# Mutants of a minibinder against a DUF1896 protein

The target was a DUF1896 domain-containing protein from Bacteroidia.

Target sequence: MPNDHHNAPQTGLSYYGLSLLSYLRESHPDLADDADFIRTRAQAAAEAYSCIIRSGGSRIEAAEEADTVLYRGLHFSLYGTLANVIRSEFADIIPEEDAREAALILLPQAREVARSYELADDFAATPQYALLYTELTGTVQILLDNGIQ

Starting binder sequence: SYIEELETLITRLIGTLTYLKKKIKKLIKAIEAGDPADEPEIEDLIRKIKEESEDAANLIEEIIEAIEKVLAS

All structures and binding outcomes here were predicted by computer, and none was measured.

## Binder position 22, beside target E89

K22R made predicted binding far weaker than that of the starting design. In the binder's first helix, K22 had rested against target E89, hydrogen-bonded to its backbone and formed a salt bridge with target D92. The mutant could not be placed reliably on the target. Since arginine kept the positive charge, charge alone was apparently not enough, and its broad guanidinium group may have fitted less well than lysine's compact amine.

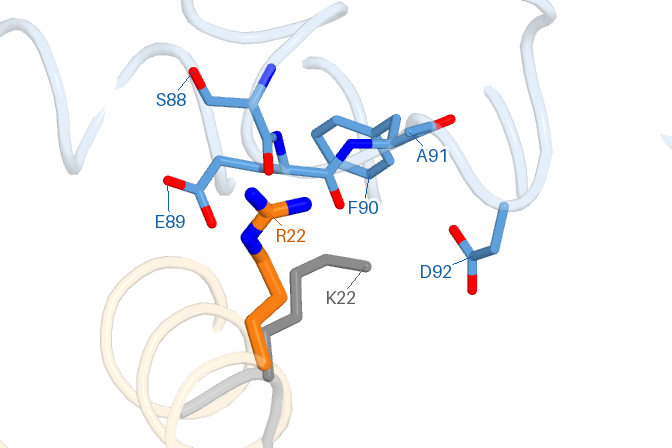
K22R laid onto the starting pose, with the old side chain in gray, the new one in orange and target residues, including E89, F90 and D92, in blue. These views use one predicted model apiece and draw its polar contacts as dashes; only those that persist from model to model count as bonds in the text.

Predicted binding also fell sharply with K22L. Leucine's side chain could supply neither the hydrogen bond to target E89 nor the salt bridge to D92, which may have mattered in the starting design. No dependable complex emerged.

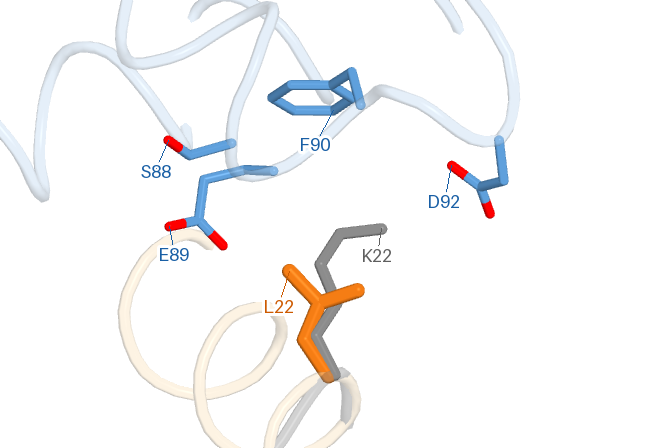
K22L laid onto the starting pose, near target S88, E89, F90 and D92.

The K22Y mutant was predicted to bind much more weakly, and its position on the target was uncertain. A bulky, neutral ring probably could not reproduce lysine's reach to target E89 and D92. The starting design remained the current lead.

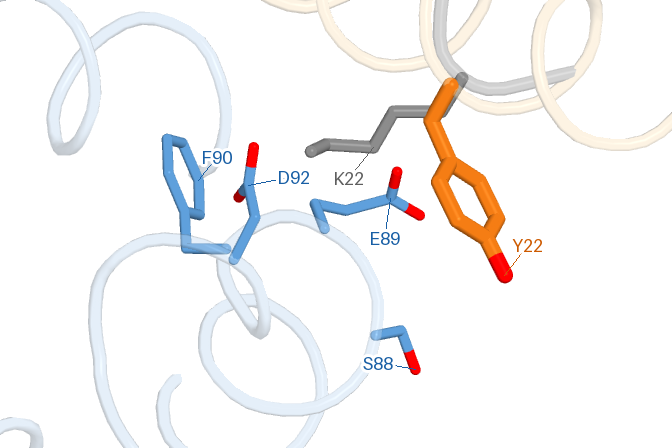
K22Y overlaid on the starting pose beside target S88, E89, F90 and D92.

## The threonines of the first helix

T18N weakened predicted binding. Binder T18 had lain against target T137, and the mutant had no trustworthy pose to compare. Asparagine is more polar and lacks threonine's methyl group, so it may have offered a poorer packing surface.

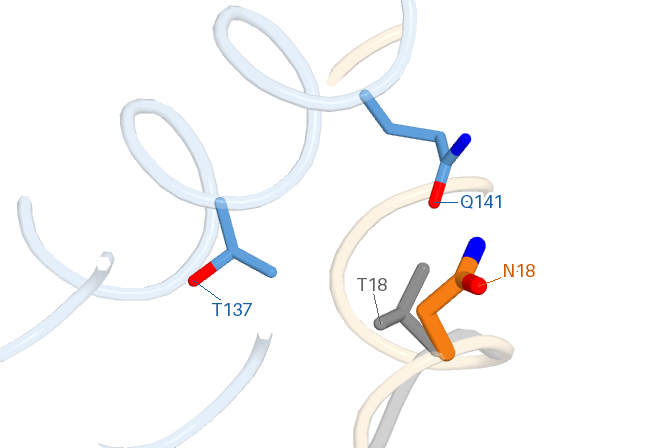
T18N on the starting pose, with target T137 and Q141.

With T11Q, predicted binding was weaker than in the current lead. Binder T11 had touched E135 and G138 on a target helix. Glycine lets a neighbor come close to the backbone, and a long, flexible glutamine may have suited that approach poorly, although the modelled complex was too uncertain to tell.

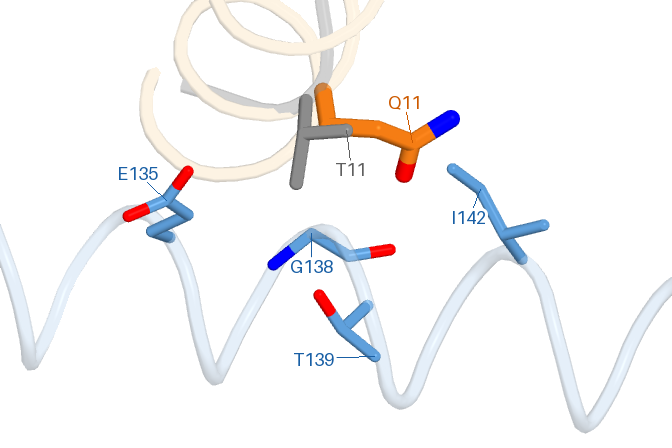
T11Q on the starting pose, with target E135, G138, T139 and I142.

T18Q likewise gave weaker predicted binding. No reliable contact replaced the one between binder T18 and target T137. Both amides had now fallen short, suggesting that threonine's compact, branched shape mattered more here than polarity.

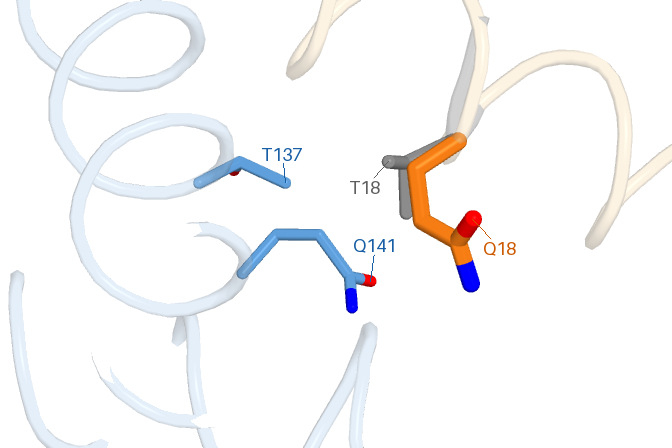
T18Q overlaid on the starting pose near target T137 and Q141.

The T11S mutation lowered predicted binding and left the pose unresolved. Serine kept the hydroxyl but lacked the methyl group, which had plausibly helped binder T11 fit against target E135 and G138. Both threonines were retained.

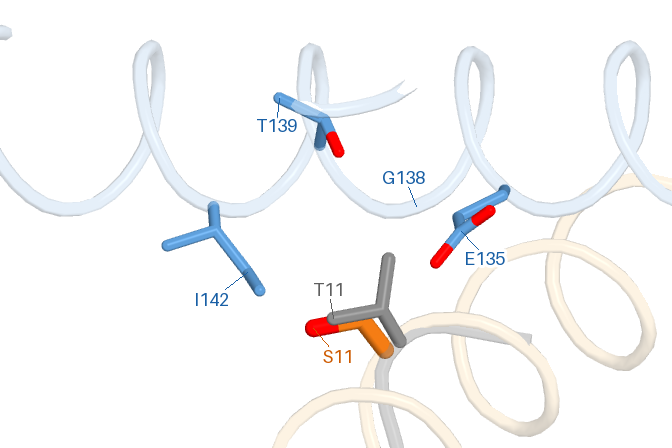
T11S laid onto the starting pose beside target E135, G138, T139 and I142.

## Binder position 15, facing target G138

G15L made predicted binding far stronger. Binder G15, in the first helix, had only grazed target T134, T137 and G138, whereas leucine nestled against target V113, E135, G138 and T139. It probably filled space that glycine had left empty and buried nonpolar surface. Leucine also favors a helix more than glycine does.

The binder shifted on the target as well. Binder R12 gained a hydrogen bond to target Y117 and a salt bridge with target E135, and binder T16 came to rest on target T134. Meanwhile binder T11 left target E135 and G138, and binder I14 left target G138. The gain may therefore have reflected the whole rearrangement. G15L was carried forward as the current lead.

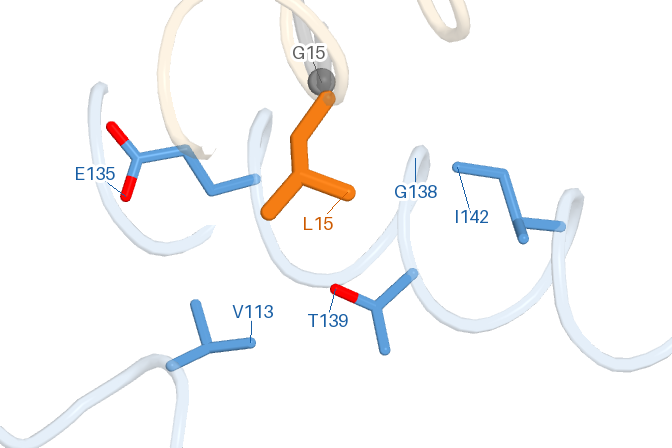
G15L with the old binder laid onto the new pose, among target V113, E135, G138, T139 and I142.

Against this lead, L15Y was predicted to bind far more weakly. Leucine's fit against target V113, E135, G138 and T139 gave way to an uncertain pose. Tyrosine's long, rigid ring and polar tip were probably more than the space could accommodate.

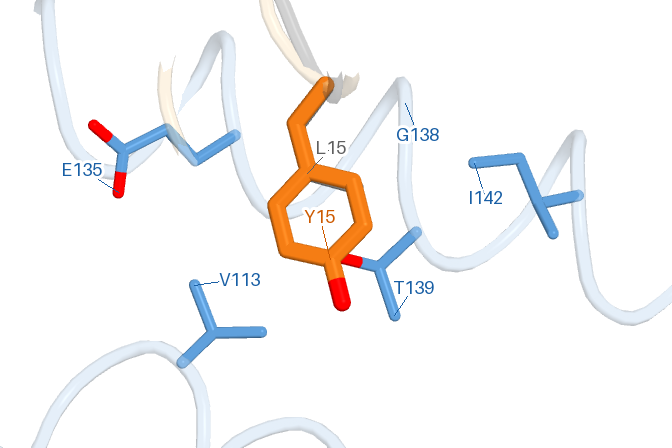
L15Y with target V113, E135, G138, T139 and I142.

## Position 51 on the second helix

E51K left predicted binding essentially unchanged. Neither glutamate nor lysine kept up a contact with the target from this position, which probably explained why reversing the charge mattered so little. The mutation was not kept.

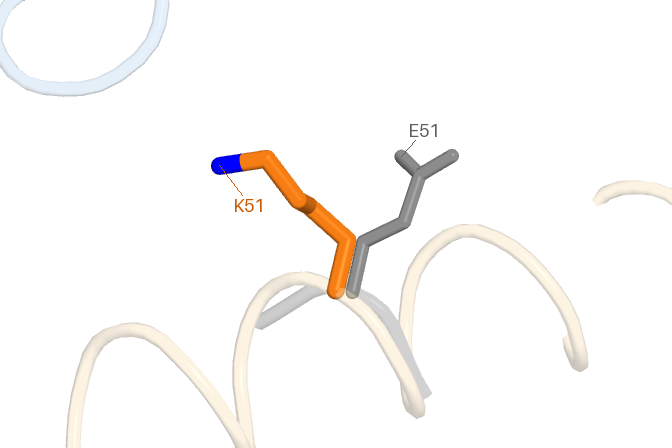
E51K, with no target residue near enough to be drawn.

## Along the face of the first helix

K22T caused a large drop in predicted binding. In the current lead, binder K22 lay against target E89 and F90 and hydrogen-bonded to the E89 backbone and to Q141. Threonine merely brushed target Q141, and seemed too short to reach the others.

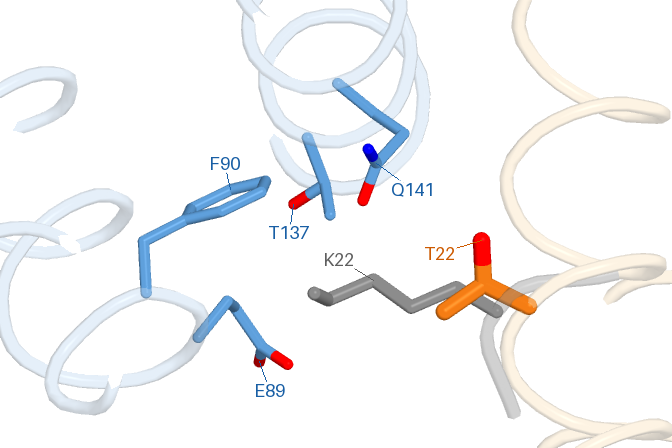
K22T with target E89, F90, T137 and Q141.

Predicted binding was far weaker for L15I, and no convincing pose remained. Isoleucine matches leucine in size and is similarly hydrophobic, but branches closer to the backbone. That shape may have crowded the target helix near G138 while reaching less well toward target V113.

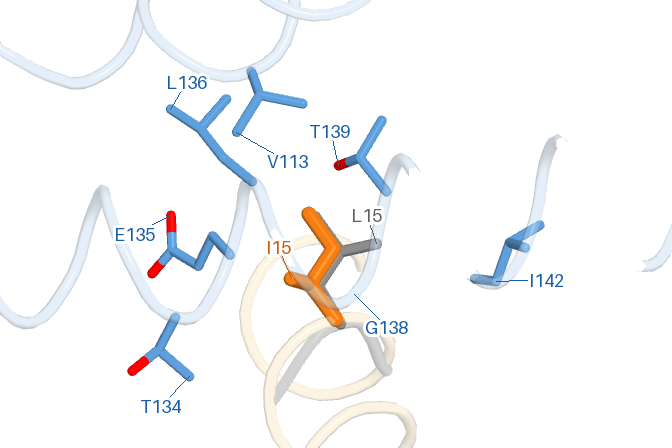
L15I laid onto the lead's pose, with target residues including V113, E135, G138 and T139.

The K22G mutant had much weaker predicted binding and could not be positioned with confidence. Glycine removed the side chain that had reached target E89, F90 and Q141, and it may also have loosened the binder's helix.

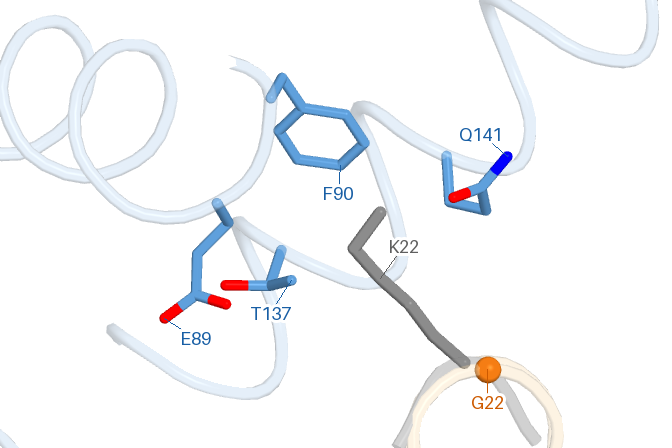
K22G overlaid on the lead's pose near target E89, F90, T137 and Q141.

R12Y greatly weakened predicted binding. Binder R12 had hydrogen-bonded to target Y117 and lain along target E135, forming a salt bridge with it. The mutant's placement was unreliable, but a stiff, neutral ring was presumably a poor substitute for a flexible cation beside that glutamate.

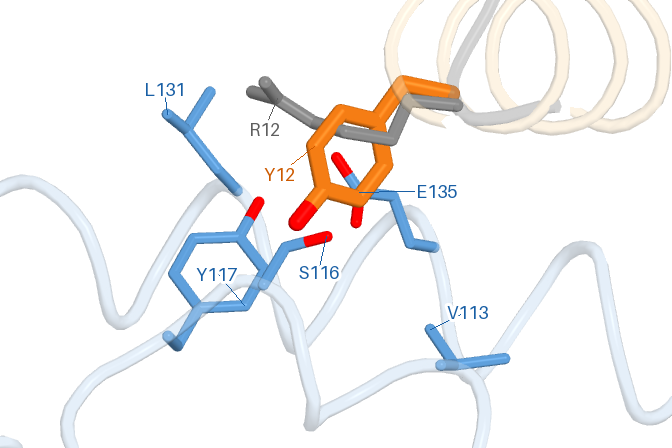
R12Y on the lead's pose, with target V113, S116, Y117, L131 and E135.

Much weaker predicted binding also followed L15T, again without a settled pose. Threonine is small, polar and branched near the backbone, so it probably could not fill the space between target V113 and T139 as leucine had.

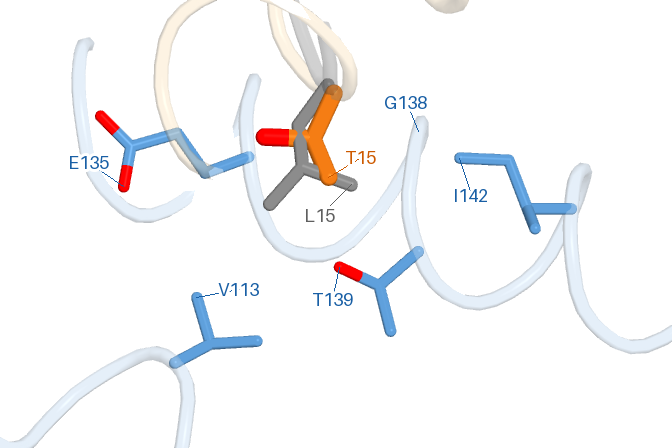
L15T beside target V113, E135, G138, T139 and I142.

T18Y was predicted to bind far more weakly than the current lead. In the shifted pose, binder T18 sat against target G138, Q141 and I142. A large ring probably had too little room so close to the target helix, though no reliable structure confirmed a clash. The lead still carried G15L alone.

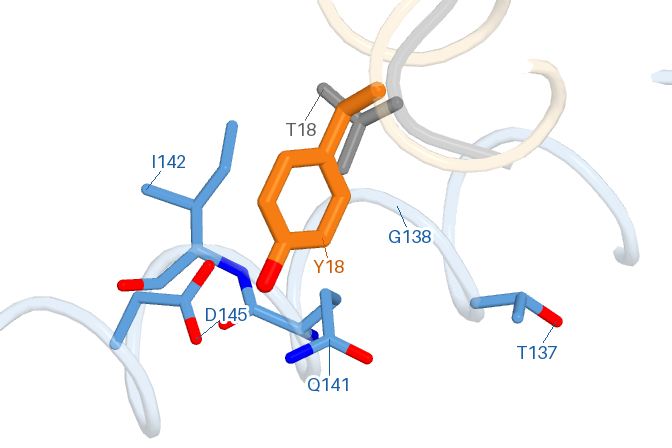
T18Y laid onto the lead's pose near target T137, G138, Q141, I142 and D145.

## Binder position 52, opposite target T134

E52T strengthened predicted binding. From the second helix, binder E52 had leaned on target T134 and hydrogen-bonded to it, while threonine made only glancing contact. These contacts did not explain the gain. One possibility was that a charged glutamate cost more to hold at the interface than its hydrogen bond repaid. G15L/E52T became the current lead.

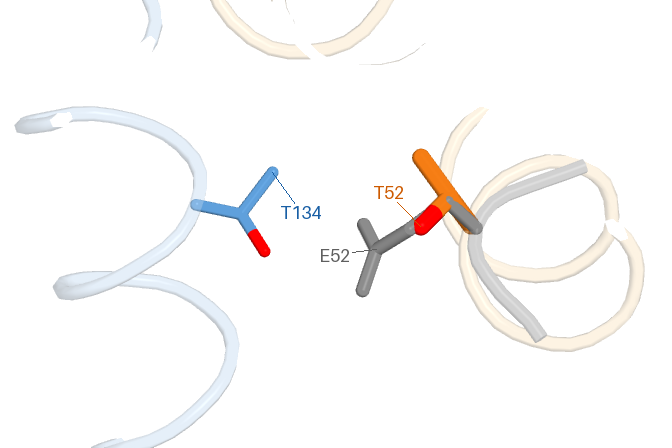
E52T beside target T134.

## The basic residues of the first helix

In the G15L/E52T background, K22L made no appreciable difference to predicted binding. Binder K22 had contacted target E89, F90 and T137, with hydrogen bonds to the E89 backbone and Q141, whereas leucine only skimmed target T137 and Q141. The contacts gave no reason for this tolerance. The same mutation had been very costly in the starting design, so the rest of the interface may have become able to hold the pose without lysine. K22 was retained.

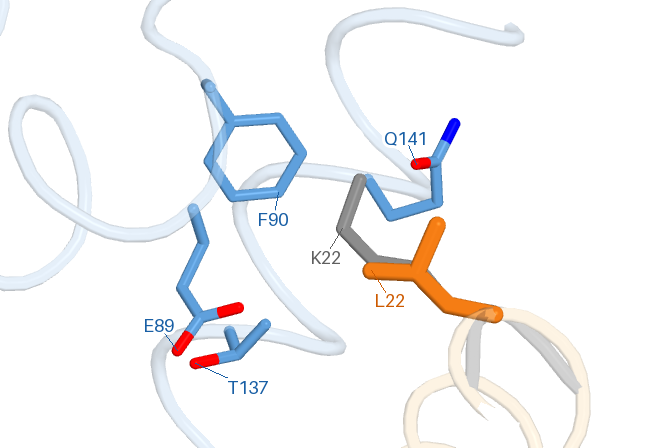
K22L with target E89, F90, T137 and Q141.

Predicted binding stayed about level with R12K. Like arginine, lysine hydrogen-bonded to target Y117 and kept both the packing and the salt bridge with target E135, suggesting that either flexible cation could serve. It added a hydrogen bond to target S116, and binder L15 regained a contact with target G138 that was absent in the current lead, but these brought no clear benefit. The mutation was not carried forward.

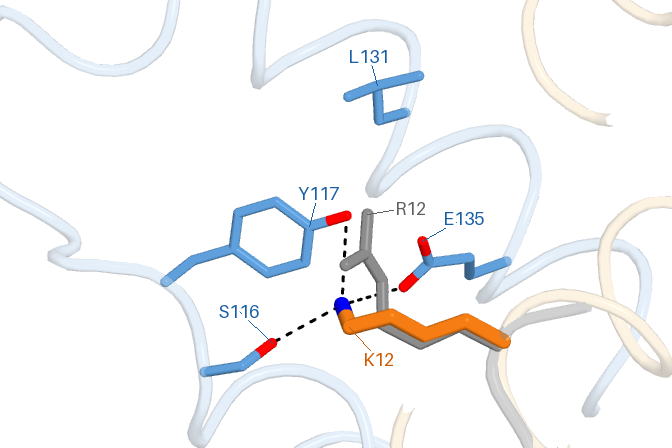
R12K with target S116, Y117, L131 and E135.

## The whole interface

The best design overall was G15L/E52T, with far stronger predicted binding than the start.

Final binder sequence: SYIEELETLITRLILTLTYLKKKIKKLIKAIEAGDPADEPEIEDLIRKIKETSEDAANLIEEIIEAIEKVLAS

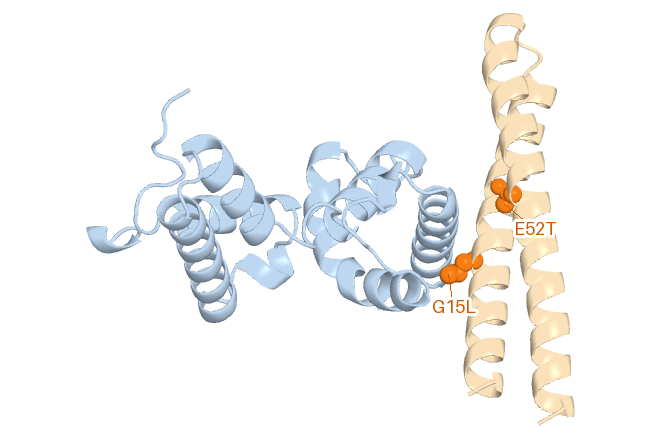
The final complex, with the target in pale blue, the binder in pale orange and the side chains changed by G15L/E52T as orange spheres.

The predictions favored a binder helix laid along the target's helical surface from T134 to I142, with leucine at binder position 15 reaching target V113, E135 and T139. Shape appeared decisive there, since glycine, threonine, tyrosine and even isoleucine all fared far worse. At binder position 12 they favored a long, positive side chain, arginine or lysine, facing target E135 and Y117. Binder position 18 did best with compact threonine, which beat both amides in the starting design and tyrosine after the pose shifted. Threonine was also preferred at binder position 11, although that was tested only before it lost its contacts.

Lysine was the safest choice at binder position 22, where it reached target E89, F90, T137 and Q141. Leucine matched it only with both G15L and E52T present. On the binder's second helix, threonine was favored over glutamate at position 52, while position 51 accepted either charge. The remaining contacts were never tested by mutation: binder T16 on target T134, binder Y19 on target T134 and T137, binder D55 on target L131, and a salt bridge from binder K23 to target E89.

Overall, the predictions favored a closely fitting leucine flanked by flexible positive side chains. They argued against tyrosine at binder positions 12, 15, 18 and 22, and against leaving position 15 without a side chain or giving it one that branches next to the backbone.